# Editing a minibinder against a Nocardioides NimA-like flavoprotein

The target is the nitroimidazole reductase NimA-like FMN-containing flavoprotein (pyridoxamine 5'-phosphate oxidase superfamily) from Nocardioides.

Target sequence: MEELDAGECWRLLGEAAVGRLAWCEADGPVLIPVNHAVADGVLLLRTAPWTSLVTHVDDSPVAYEVDGSDPGTRTGWSVLVRGRAEVSYAADRHASDSHAPDPWPDPWPDRSHAALVRIHPDEVAGRRLTR

Starting binder sequence: SNVENLTLEEMIEEYKKSIEEAKELLKNHRDELTDEEIEELEDLIEVLEDQLEDLKEMEEEEEERLKIFKMMFLGGRRILNRIIRRARARAQ

The two are predicted to dock like this:
């Protein structure tokens, strides 16, 4: 097992498209899979505005985890980001979103907007396992 | 929360109050906000107004849909409250 440096962690985060976002609610932790993108050391997520994520994570600590494997070398890796989330609403469906699309359906008329989540990292840690 | 028990008519009123609060903040306290916060607030107002318009067209029998509007309201409320808290902290 090998620790990854920060540069390698961010490279792996940027290559991955899906991770797991975790936060705490009053009755316990919640963890969901989400698509993400990376820009300038910040994790970017887009989600439906009617999720409990939007009501709980703004201005609060969160964790984000990505993992993967390389079948050719039979190695596994994981990256954990701990940071602070900030939520904003996307007001215009023409607003640029070059990141992975939000997979959740929008149950509203076309005027409904997505929620954007930025995770500002406090800690980034990664590990690599070899067979 | 208190929101969970509100009727459709009461939720419409809560949306209106929050939109007005956000507009008043932009109108009367703009110099207390960062440029990023101003943009966030403008976007929030637009989204809340769109949600309110949809809410006004809803029927009382749509209980599950009303729950969704309640969740979106709480999300918007949290964003607005954070903007206000940070502006007040900078003033002190």
């Amino acid at each position: 097992m090998e620790e990854l440096d920060a540069g390698e962690c961010w490279r792996l985060l940027g290559e991955a498209a899906v991770g797991r976002l975790a936060w705490c609610e009053a009755d316990g932790p919640v963890l969901i899979p989400v698509n993400h993108a990376v820009a300038d050391g910040v994790l970017l997520l887009r989600t439906a505005p009617w999720t409990s994520l939007v009501t709980h994570v703004d201005d609060s600590p969160v964790a984000y985890e990505v993992d993967g494997s390389d079948p050719g070398t039979r190695t596994g890796w994981s990256v954990l980001v701990r940071g602070r989330a900030e939520v904003s609403y996307a007001a215009d469906r023409h607003a640029s979103d070059s990141h992975a699309p939000d997979p959740w359906p929008d149950p509203w008329p076309d005027r409904s907007h997505a929620a954007l989540v930025r995770i500002h990292p406090d800690e980034v840690a990664g590990r690599r396992l070899t067979r | 929360s208190n929101v969970e028990n509100l009727t459709l008519e009461e939720m419409i009123e809560e949306y209106k109050k929050s939109i007005e609060e956000a507009k008043e903040l932009l109108k009367n306290h703009r110099d207390e906000l960062t440029d990023e916060e101003i943009e966030e607030l403008e976007d929030l107002i637009e989204v809340l107004e769109d949600q309110l318009e949809d809410l006004k067209e809803m029927e009382e029998e749509e209980e599950e849909r009303l729950k969704i509007f309640k969740m979106m309201f709480l999300g918007g409320r949290r964003i607005l409250n954070r903007i206000i808290r940070r502006a007040r902290a900078r003033a002190q």

All structures here, and all judgments of whether an edit strengthens, weakens or preserves binding, are computed rather than measured.

## 1. Candidate L74D/R82K

With L74D/R82K, affinity for the target will probably fall sharply. In the starting design, both positions lie on binder helix 3. Leu74 rests against target Thr55, while Arg82 forms a salt bridge with target Asp58, touches Asp59 and hydrogen-bonds to the backbone of Val87. The candidate has no reliable binding pose, so its contacts are unknown. A charge in place of leucine and the loss of arginine's branched head could both contribute. The starting design remains the baseline.

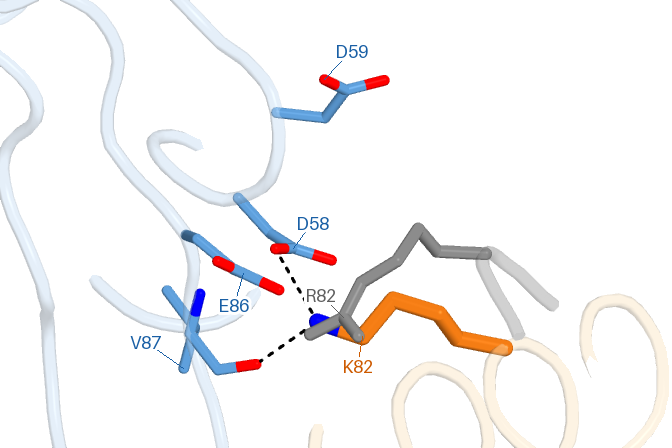
R82K beside target Asp58, Asp59, Glu86 and Val87, with the old side chain in gray, the new one in orange and target residues in blue. These views use one predicted model apiece and draw its polar contacts as dashes; the text goes by what most predictions agree on, which may be fewer bonds.

## 2. Candidate G75D/R82Y

Modeling suggests that, upon G75D/R82Y, the binder loses much of its affinity. Binder Gly75 only grazes target Val54, Thr55 and Tyr89, but aspartate would add bulk and charge close to that surface. Tyrosine at binder position 82 cannot reproduce the salt bridge to target Asp58. Either edit could be responsible, and the candidate cannot be placed with confidence. Neither is kept.

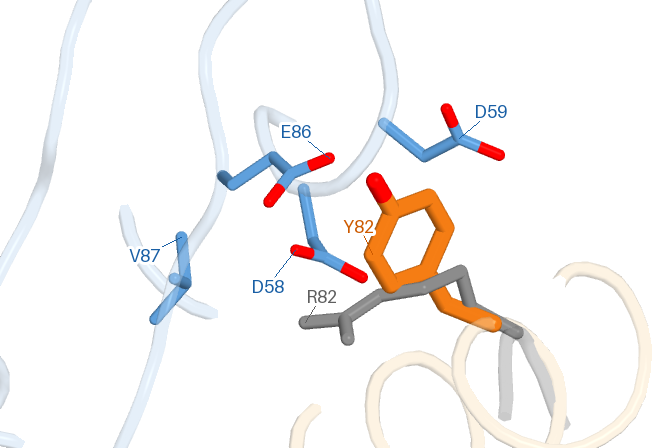
R82Y, overlaid on the baseline pose, near target Asp58, Asp59, Glu86 and Val87.

## 3. Candidate V47I

V47I is predicted to leave the design a much weaker binder. Val47, on binder helix 2, nestles against target Tyr89, Ala91 and His113. Isoleucine is similarly hydrophobic and just one carbon larger, yet no dependable pose emerges. The likely reading is that this site fits valine closely and has little spare room. The baseline keeps Val47.

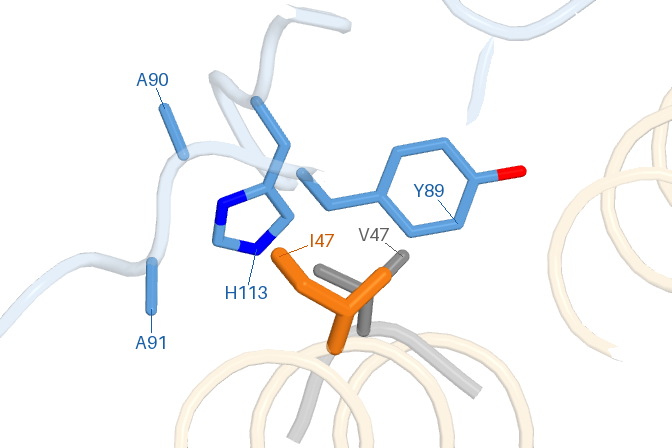
V47I among target Tyr89, Ala90, Ala91 and His113.

## 4. Candidate D50P/I68V

In the event of D50P/I68V, affinity is expected to decrease. Binder Asp50 hydrogen-bonds to target His113 and lies against Arg111, whereas proline makes no lasting contact and may also distort helix 2. On helix 3, Ile68 touches target Trp50 and Trp108, but the shorter valine reaches only Trp50. Both edits remove contacts, so their costs cannot be separated. The baseline stands.

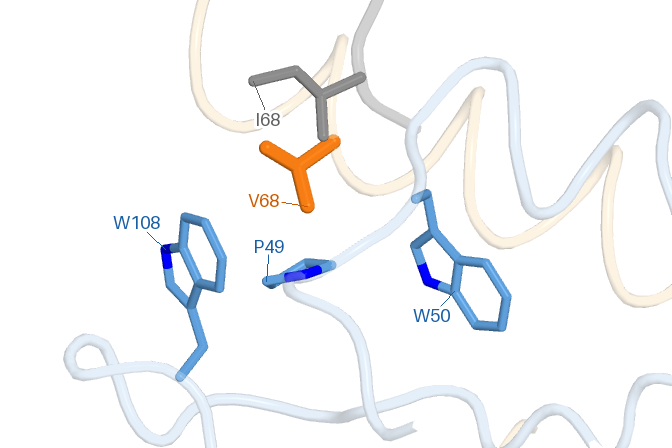
I68V with target Pro49, Trp50 and Trp108.

## 5. Candidate D43N

Modeling suggests that the binder gains affinity upon D43N. This helix 2 position sits against target Ala91 both before and after the edit. Elsewhere, binder Glu57 acquires a salt bridge to target Arg111, and binder Glu46 loses touch with Ala91. The local contacts do not explain the gain, though a neutral amide may be easier than a carboxylate to hold against a nonpolar side chain. This candidate becomes the baseline.

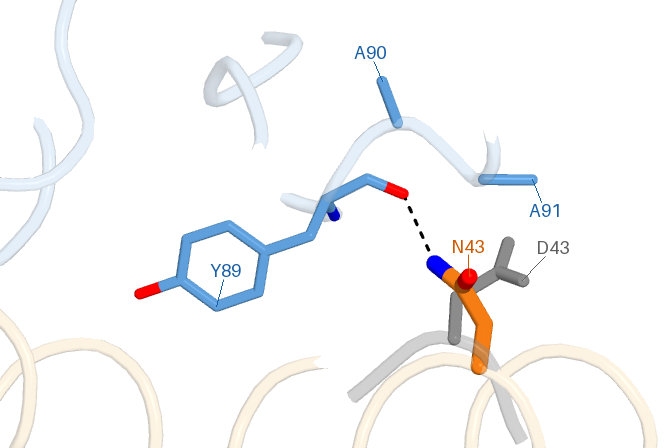
D43N next to target Tyr89, Ala90 and Ala91.

## 6. Candidate M71T/R86E

M71T/R86E leaves a far weaker binder in the prediction. On helix 3, Met71 leans on target Trp50 and Ser52, and Arg86 forms salt bridges with target Asp59 and Glu86. The candidate has no trustworthy pose. Threonine may be too short to replace methionine, and a glutamate at binder position 86 would presumably repel the acids that arginine attracts. Both edits are dropped.

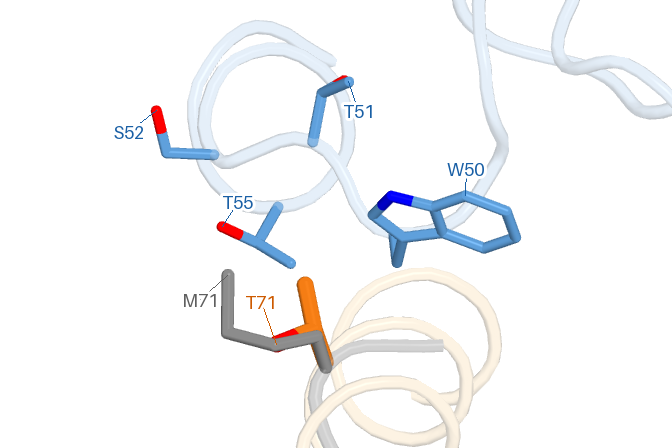
M71T, overlaid on the baseline pose, near target Trp50, Thr51, Ser52 and Thr55.

## 7. Candidate V47L/M72K

With V47L/M72K, predicted affinity drops steeply. In the baseline, binder Val47 contacts target Tyr89 and His113, and Met72 on helix 3 covers the target loop residues Pro49 and Trp50. Leucine may crowd position 47 as isoleucine seems to, while lysine would bring a charge to a nonpolar patch. Without a credible pose, both explanations remain inferences. The baseline is unchanged.

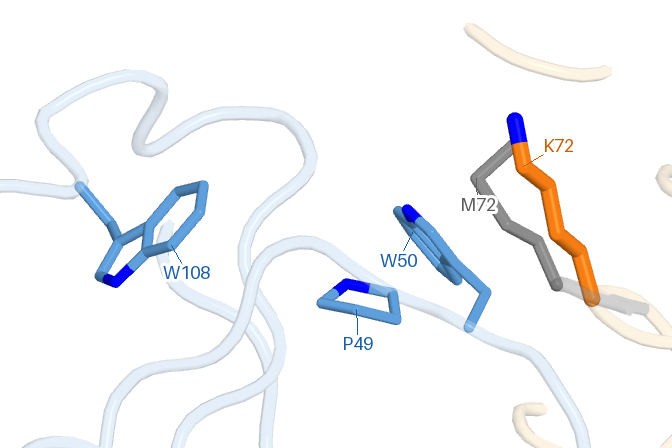
M72K with target Pro49, Trp50 and Trp108.

## 8. Candidate E57M/R86S

Modeling indicates a large loss of affinity upon E57M/R86S. Glu57, on binder helix 2, pairs with target Arg111, and binder Arg86 pairs with target Asp59 and Glu86. Neither methionine nor serine can form a salt bridge, so the candidate probably gives up electrostatic attraction in separate parts of the interface. Its placement is uncertain, and it is set aside.

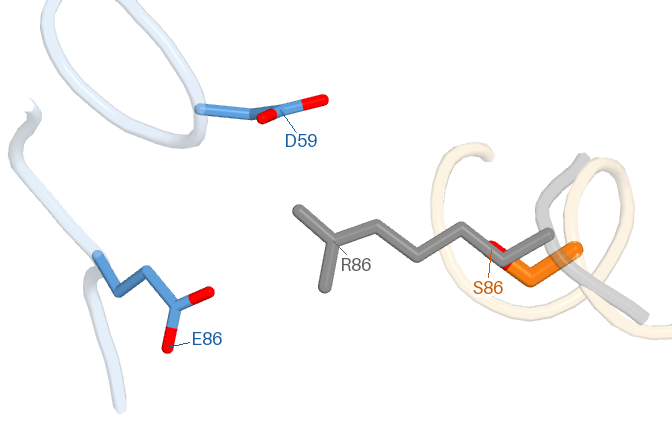
R86S, overlaid on the baseline pose, beside target Asp59 and Glu86.

## 9. Candidate N43W/M72W

N43W/M72W is expected to leave the design a weaker binder. It also docks differently. Binder position 43 leaves target Ala91, and its tryptophan contacts target Pro49 and His113, with a hydrogen bond to the Pro49 backbone. Binder position 72 exchanges target Pro49 and Trp50 for Thr47, Ala48 and Trp108. One or both rings may be too large for the original arrangement, and the new contacts apparently do not compensate. The baseline keeps Asn43 and Met72.

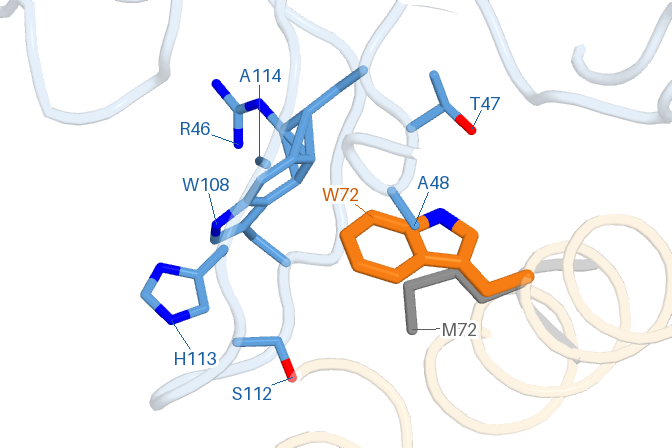
M72W, with the baseline binder laid onto the candidate's pose, near target Thr47, Ala48, Trp108 and His113.

## 10. Candidate M72Y/R86E

In the event of M72Y/R86E, affinity is predicted to decrease greatly. A rigid ring replaces the flexible binder Met72 that fits against target Pro49 and Trp50, and binder Arg86 again has its charge reversed opposite target Asp59 and Glu86. No convincing pose results. The similar outcome of candidate 6 casts suspicion on R86E, although neither candidate isolates it. The baseline holds.

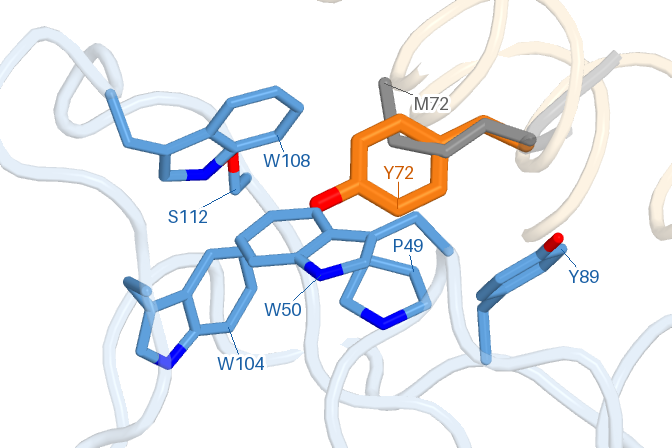
M72Y, overlaid on the baseline pose, near target Pro49, Trp50, Tyr89 and Trp108.

## 11. Candidate E40D/M71Q

Modeling suggests that, upon E40D/M71Q, the binder gains affinity. On helix 2, Glu40 only brushes target Val87 and Ser88, whereas the shorter Asp40 settles against Ser88. Binder Gln71 trades methionine's contacts with target Trp50 and Ser52 for a hydrogen bond to the Trp50 backbone. Binder Arg82 also gains packing against target Asp58.

Glutamine has roughly methionine's reach but a polar tip, which may suit the accessible backbone of this loop. Neither edit can be credited alone, and both join D43N in the baseline.

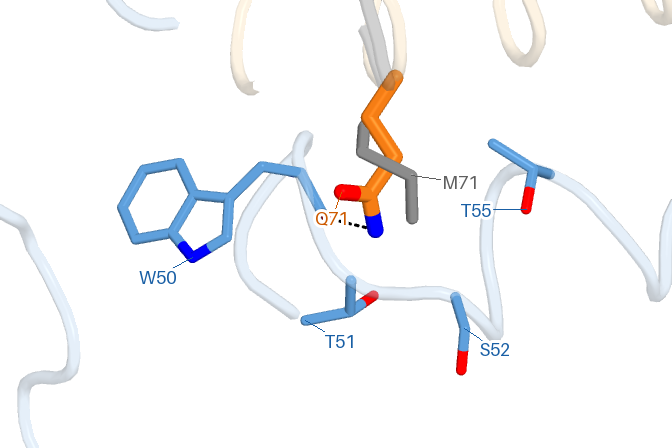
M71Q beside target Trp50, Thr51, Ser52 and Thr55.

## 12. Candidate D40F/I79M

With D40F/I79M, affinity is expected to fall a long way. Both positions face the same target strand: binder Asp40 meets Ser88, and Ile79 on helix 3 meets Val87 and Tyr89. Phenylalanine adds considerable bulk, and methionine lacks isoleucine's compact, branched shape. Either might spoil the fit, but the pose is too uncertain to tell. Neither edit is carried forward.

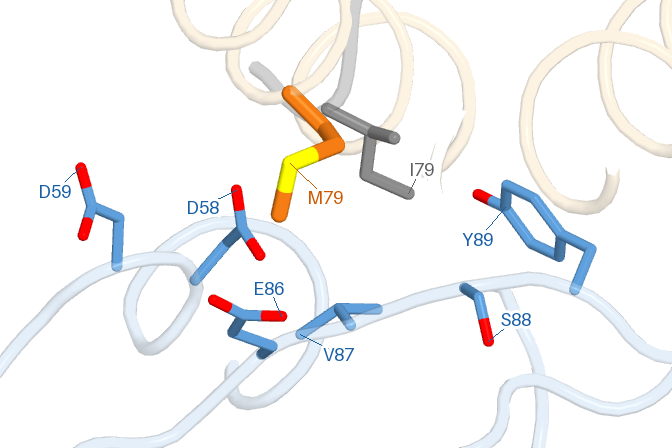
I79M, overlaid on the baseline pose, near target Val87, Ser88 and Tyr89.

## 13. Candidate R86L

Modeling points to a much lower affinity upon R86L. Leucine suits a helix, but it cannot maintain the salt bridges from binder Arg86 to target Asp59 and Glu86, and the candidate finds no reliable pose. Because this edit comes alone, it is the clearest evidence that the arginine matters, probably by carrying a positive charge to the acidic patch. Arg86 stays in the baseline.

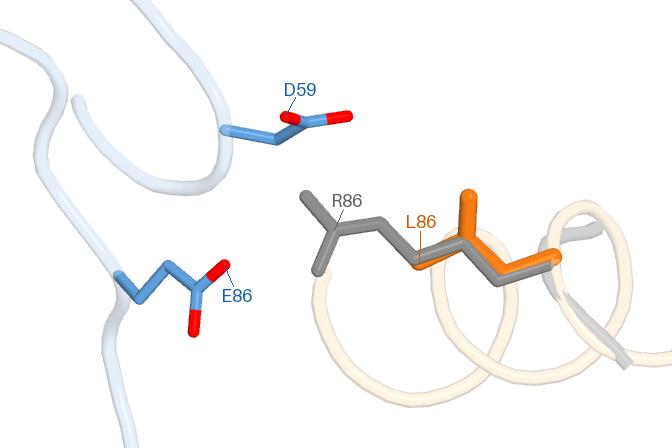
R86L, overlaid on the baseline pose, opposite target Asp59 and Glu86.

## 14. Candidate V47D/R86W

V47D/R86W is predicted to leave a far weaker binder. Aspartate would put a charge where binder Val47 offers a nonpolar surface to target Tyr89 and His113. Tryptophan removes the charge that binder Arg86 presents to target Asp59 and Glu86. The new contacts cannot be established, but the outcome agrees with the single edits at both positions. The baseline is retained.

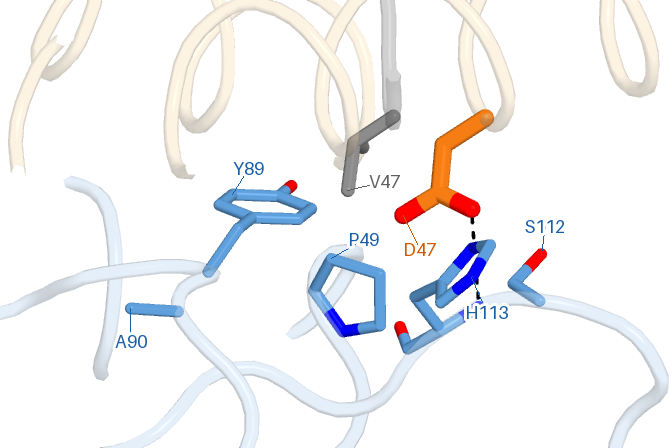
V47D among target Pro49, Tyr89, Ala90, Ser112 and His113.

## 15. Candidate R82K

In the event of R82K alone, computed affinity decreases sharply. Binder Lys82 keeps the salt bridge to target Asp58 but loses arginine's packing against Asp58 and Asp59 and its hydrogen bond to the Val87 backbone. Other contacts shift too. Binder Met72 moves from target Pro49 and Trp50 to Pro109, and binder Ile79 loses target Val87. Binder Gln71 gains contact with target Thr51, and binder Arg78 gains a salt bridge to Asp58.

Positive charge is apparently not enough here. Arginine's flat guanidinium group can donate hydrogen bonds in several directions, which may hold helix 3 in place. This edit could by itself account for candidate 1, leaving the effect of L74D unknown. The baseline keeps Arg82.

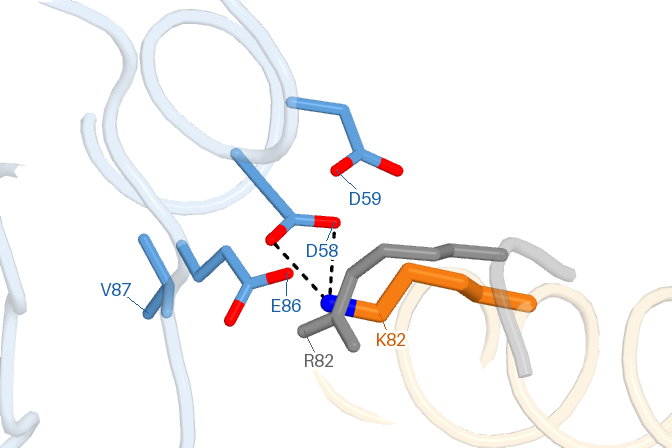
R82K with target Asp58, Asp59, Glu86 and Val87.

## 16. Candidate E53W/Q71F

Modeling suggests that the binder loses affinity upon E53W/Q71F. On helix 2, Glu53 hardly reaches target Arg111. Trp53 lies against it, but the salt bridge from binder Asp54 to that arginine disappears. Binder Phe71 touches target Trp50, Thr51 and Ser52 while giving up glutamine's hydrogen bond to the Trp50 backbone. The added packing seems not to repay the lost polar interactions. Both edits are discarded.

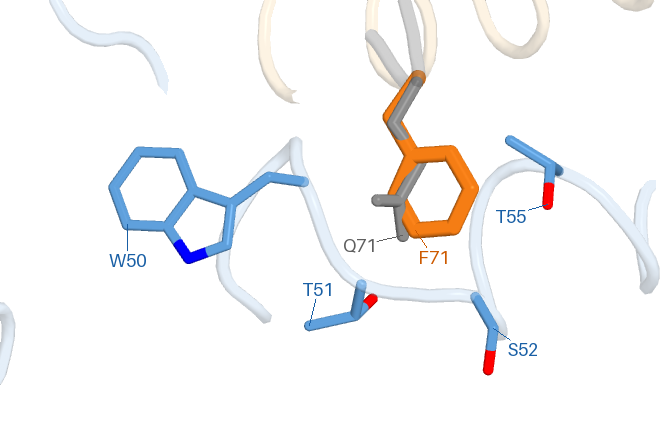
Q71F beside target Trp50, Thr51, Ser52 and Thr55.

## 17. Candidate E57Y/Q71F

E57Y/Q71F leaves the design a weaker binder, as modeled. Binder Glu57 loses its salt bridge to target Arg111, and tyrosine finds no stable contact in return. Binder Phe71 spreads across target Trp50, Thr51, Ser52 and Thr55, again without the hydrogen bond. Q71F is a plausible shared cause here and in candidate 16, but each also loses a salt bridge to Arg111. The baseline stays as it is.

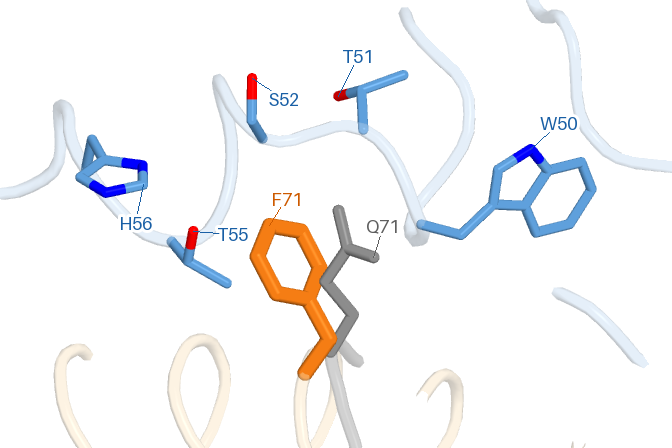
Q71F with target Trp50, Thr51, Ser52, Thr55 and His56.

## 18. Candidate E36K/F73Y

With E36K/F73Y, affinity is predicted to increase. Glu36, on binder helix 2, forms a salt bridge with target Arg118 but sits near the like charge of target Glu86. Lys36 reverses this, pairing with Glu86 while lying against the positive Arg118. Binder Arg82 also gains a salt bridge to Glu86. Against these gains, binder Asp40 now lies near that acid, and binder Asp50 loses a salt bridge to target Arg93.

Position 73, on helix 3, has no persistent target contact with either side chain. Better charge matching around target Glu86 is therefore the likelier explanation, though an indirect effect of F73Y cannot be excluded. Both edits enter the baseline.

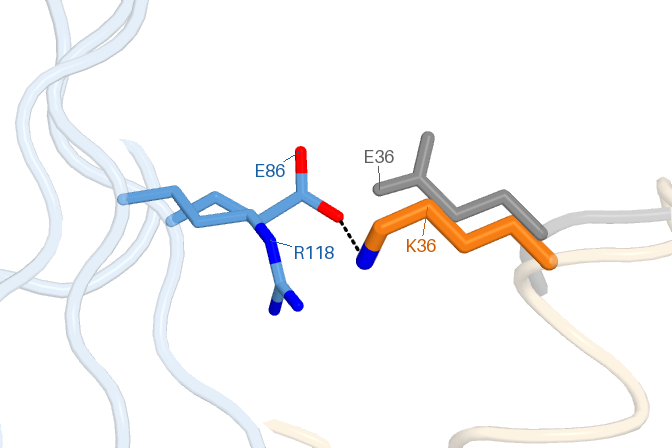
E36K beside target Glu86 and Arg118.

## The resulting design

Candidate 18 is the best design overall. It carries E36K/E40D/D43N/M71Q/F73Y, has a confidently modeled interface and is predicted to bind far better than the starting design.

Final binder sequence: SNVENLTLEEMIEEYKKSIEEAKELLKNHRDELTDKEIEDLENLIEVLEDQLEDLKEMEEEEEERLKIFKQMYLGGRRILNRIIRRARARAQ

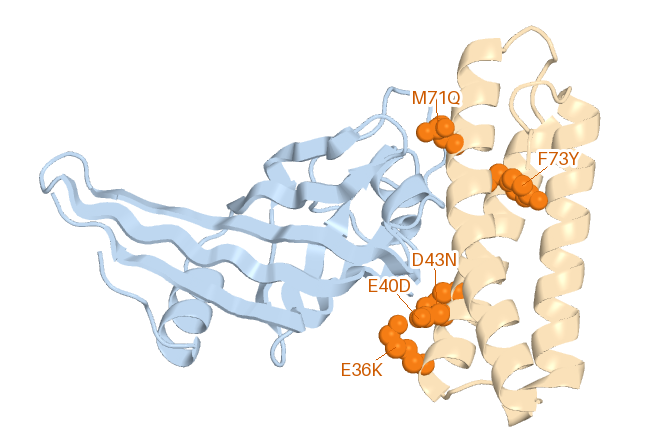
The whole final complex, with the target in pale blue, the binder in pale orange and side chains that differ from the start as orange spheres.

## What this target wants from a binder

The predictions favor positive side chains facing target Asp58, Asp59 and Glu86. Binder Arg82 and Arg86 have the firmest support, since replacing either alone is very costly, even with lysine at position 82. Binder Lys36, Arg78 and Arg85 also engage this region. Toward target Arg111 and His113, the models favor acidic partners, supplied by binder Asp54 and Asp50.

Between these regions, they favor nonpolar side chains of moderate size. Binder Leu44, Val47 and Ile79 gather around target Tyr89, and binder Ile68 and Met72 cover target Trp50. Neutral amides appear to suit binder positions 43 and 71, although Gln71 is favored only in company with Asp40. Their contacts also vary: in the final model, Asn43 hydrogen-bonds to the backbone of target Tyr89, and Gln71 makes a backbone hydrogen bond with target Thr55.

The predictions argue against enlarging binder Val47 or giving up Arg82 or Arg86. With less certainty, because the edits come in pairs, they also disfavor charges on the nonpolar face, proline within helix 2, and aromatic rings at positions 71 and 72, even where those rings touch more of the target.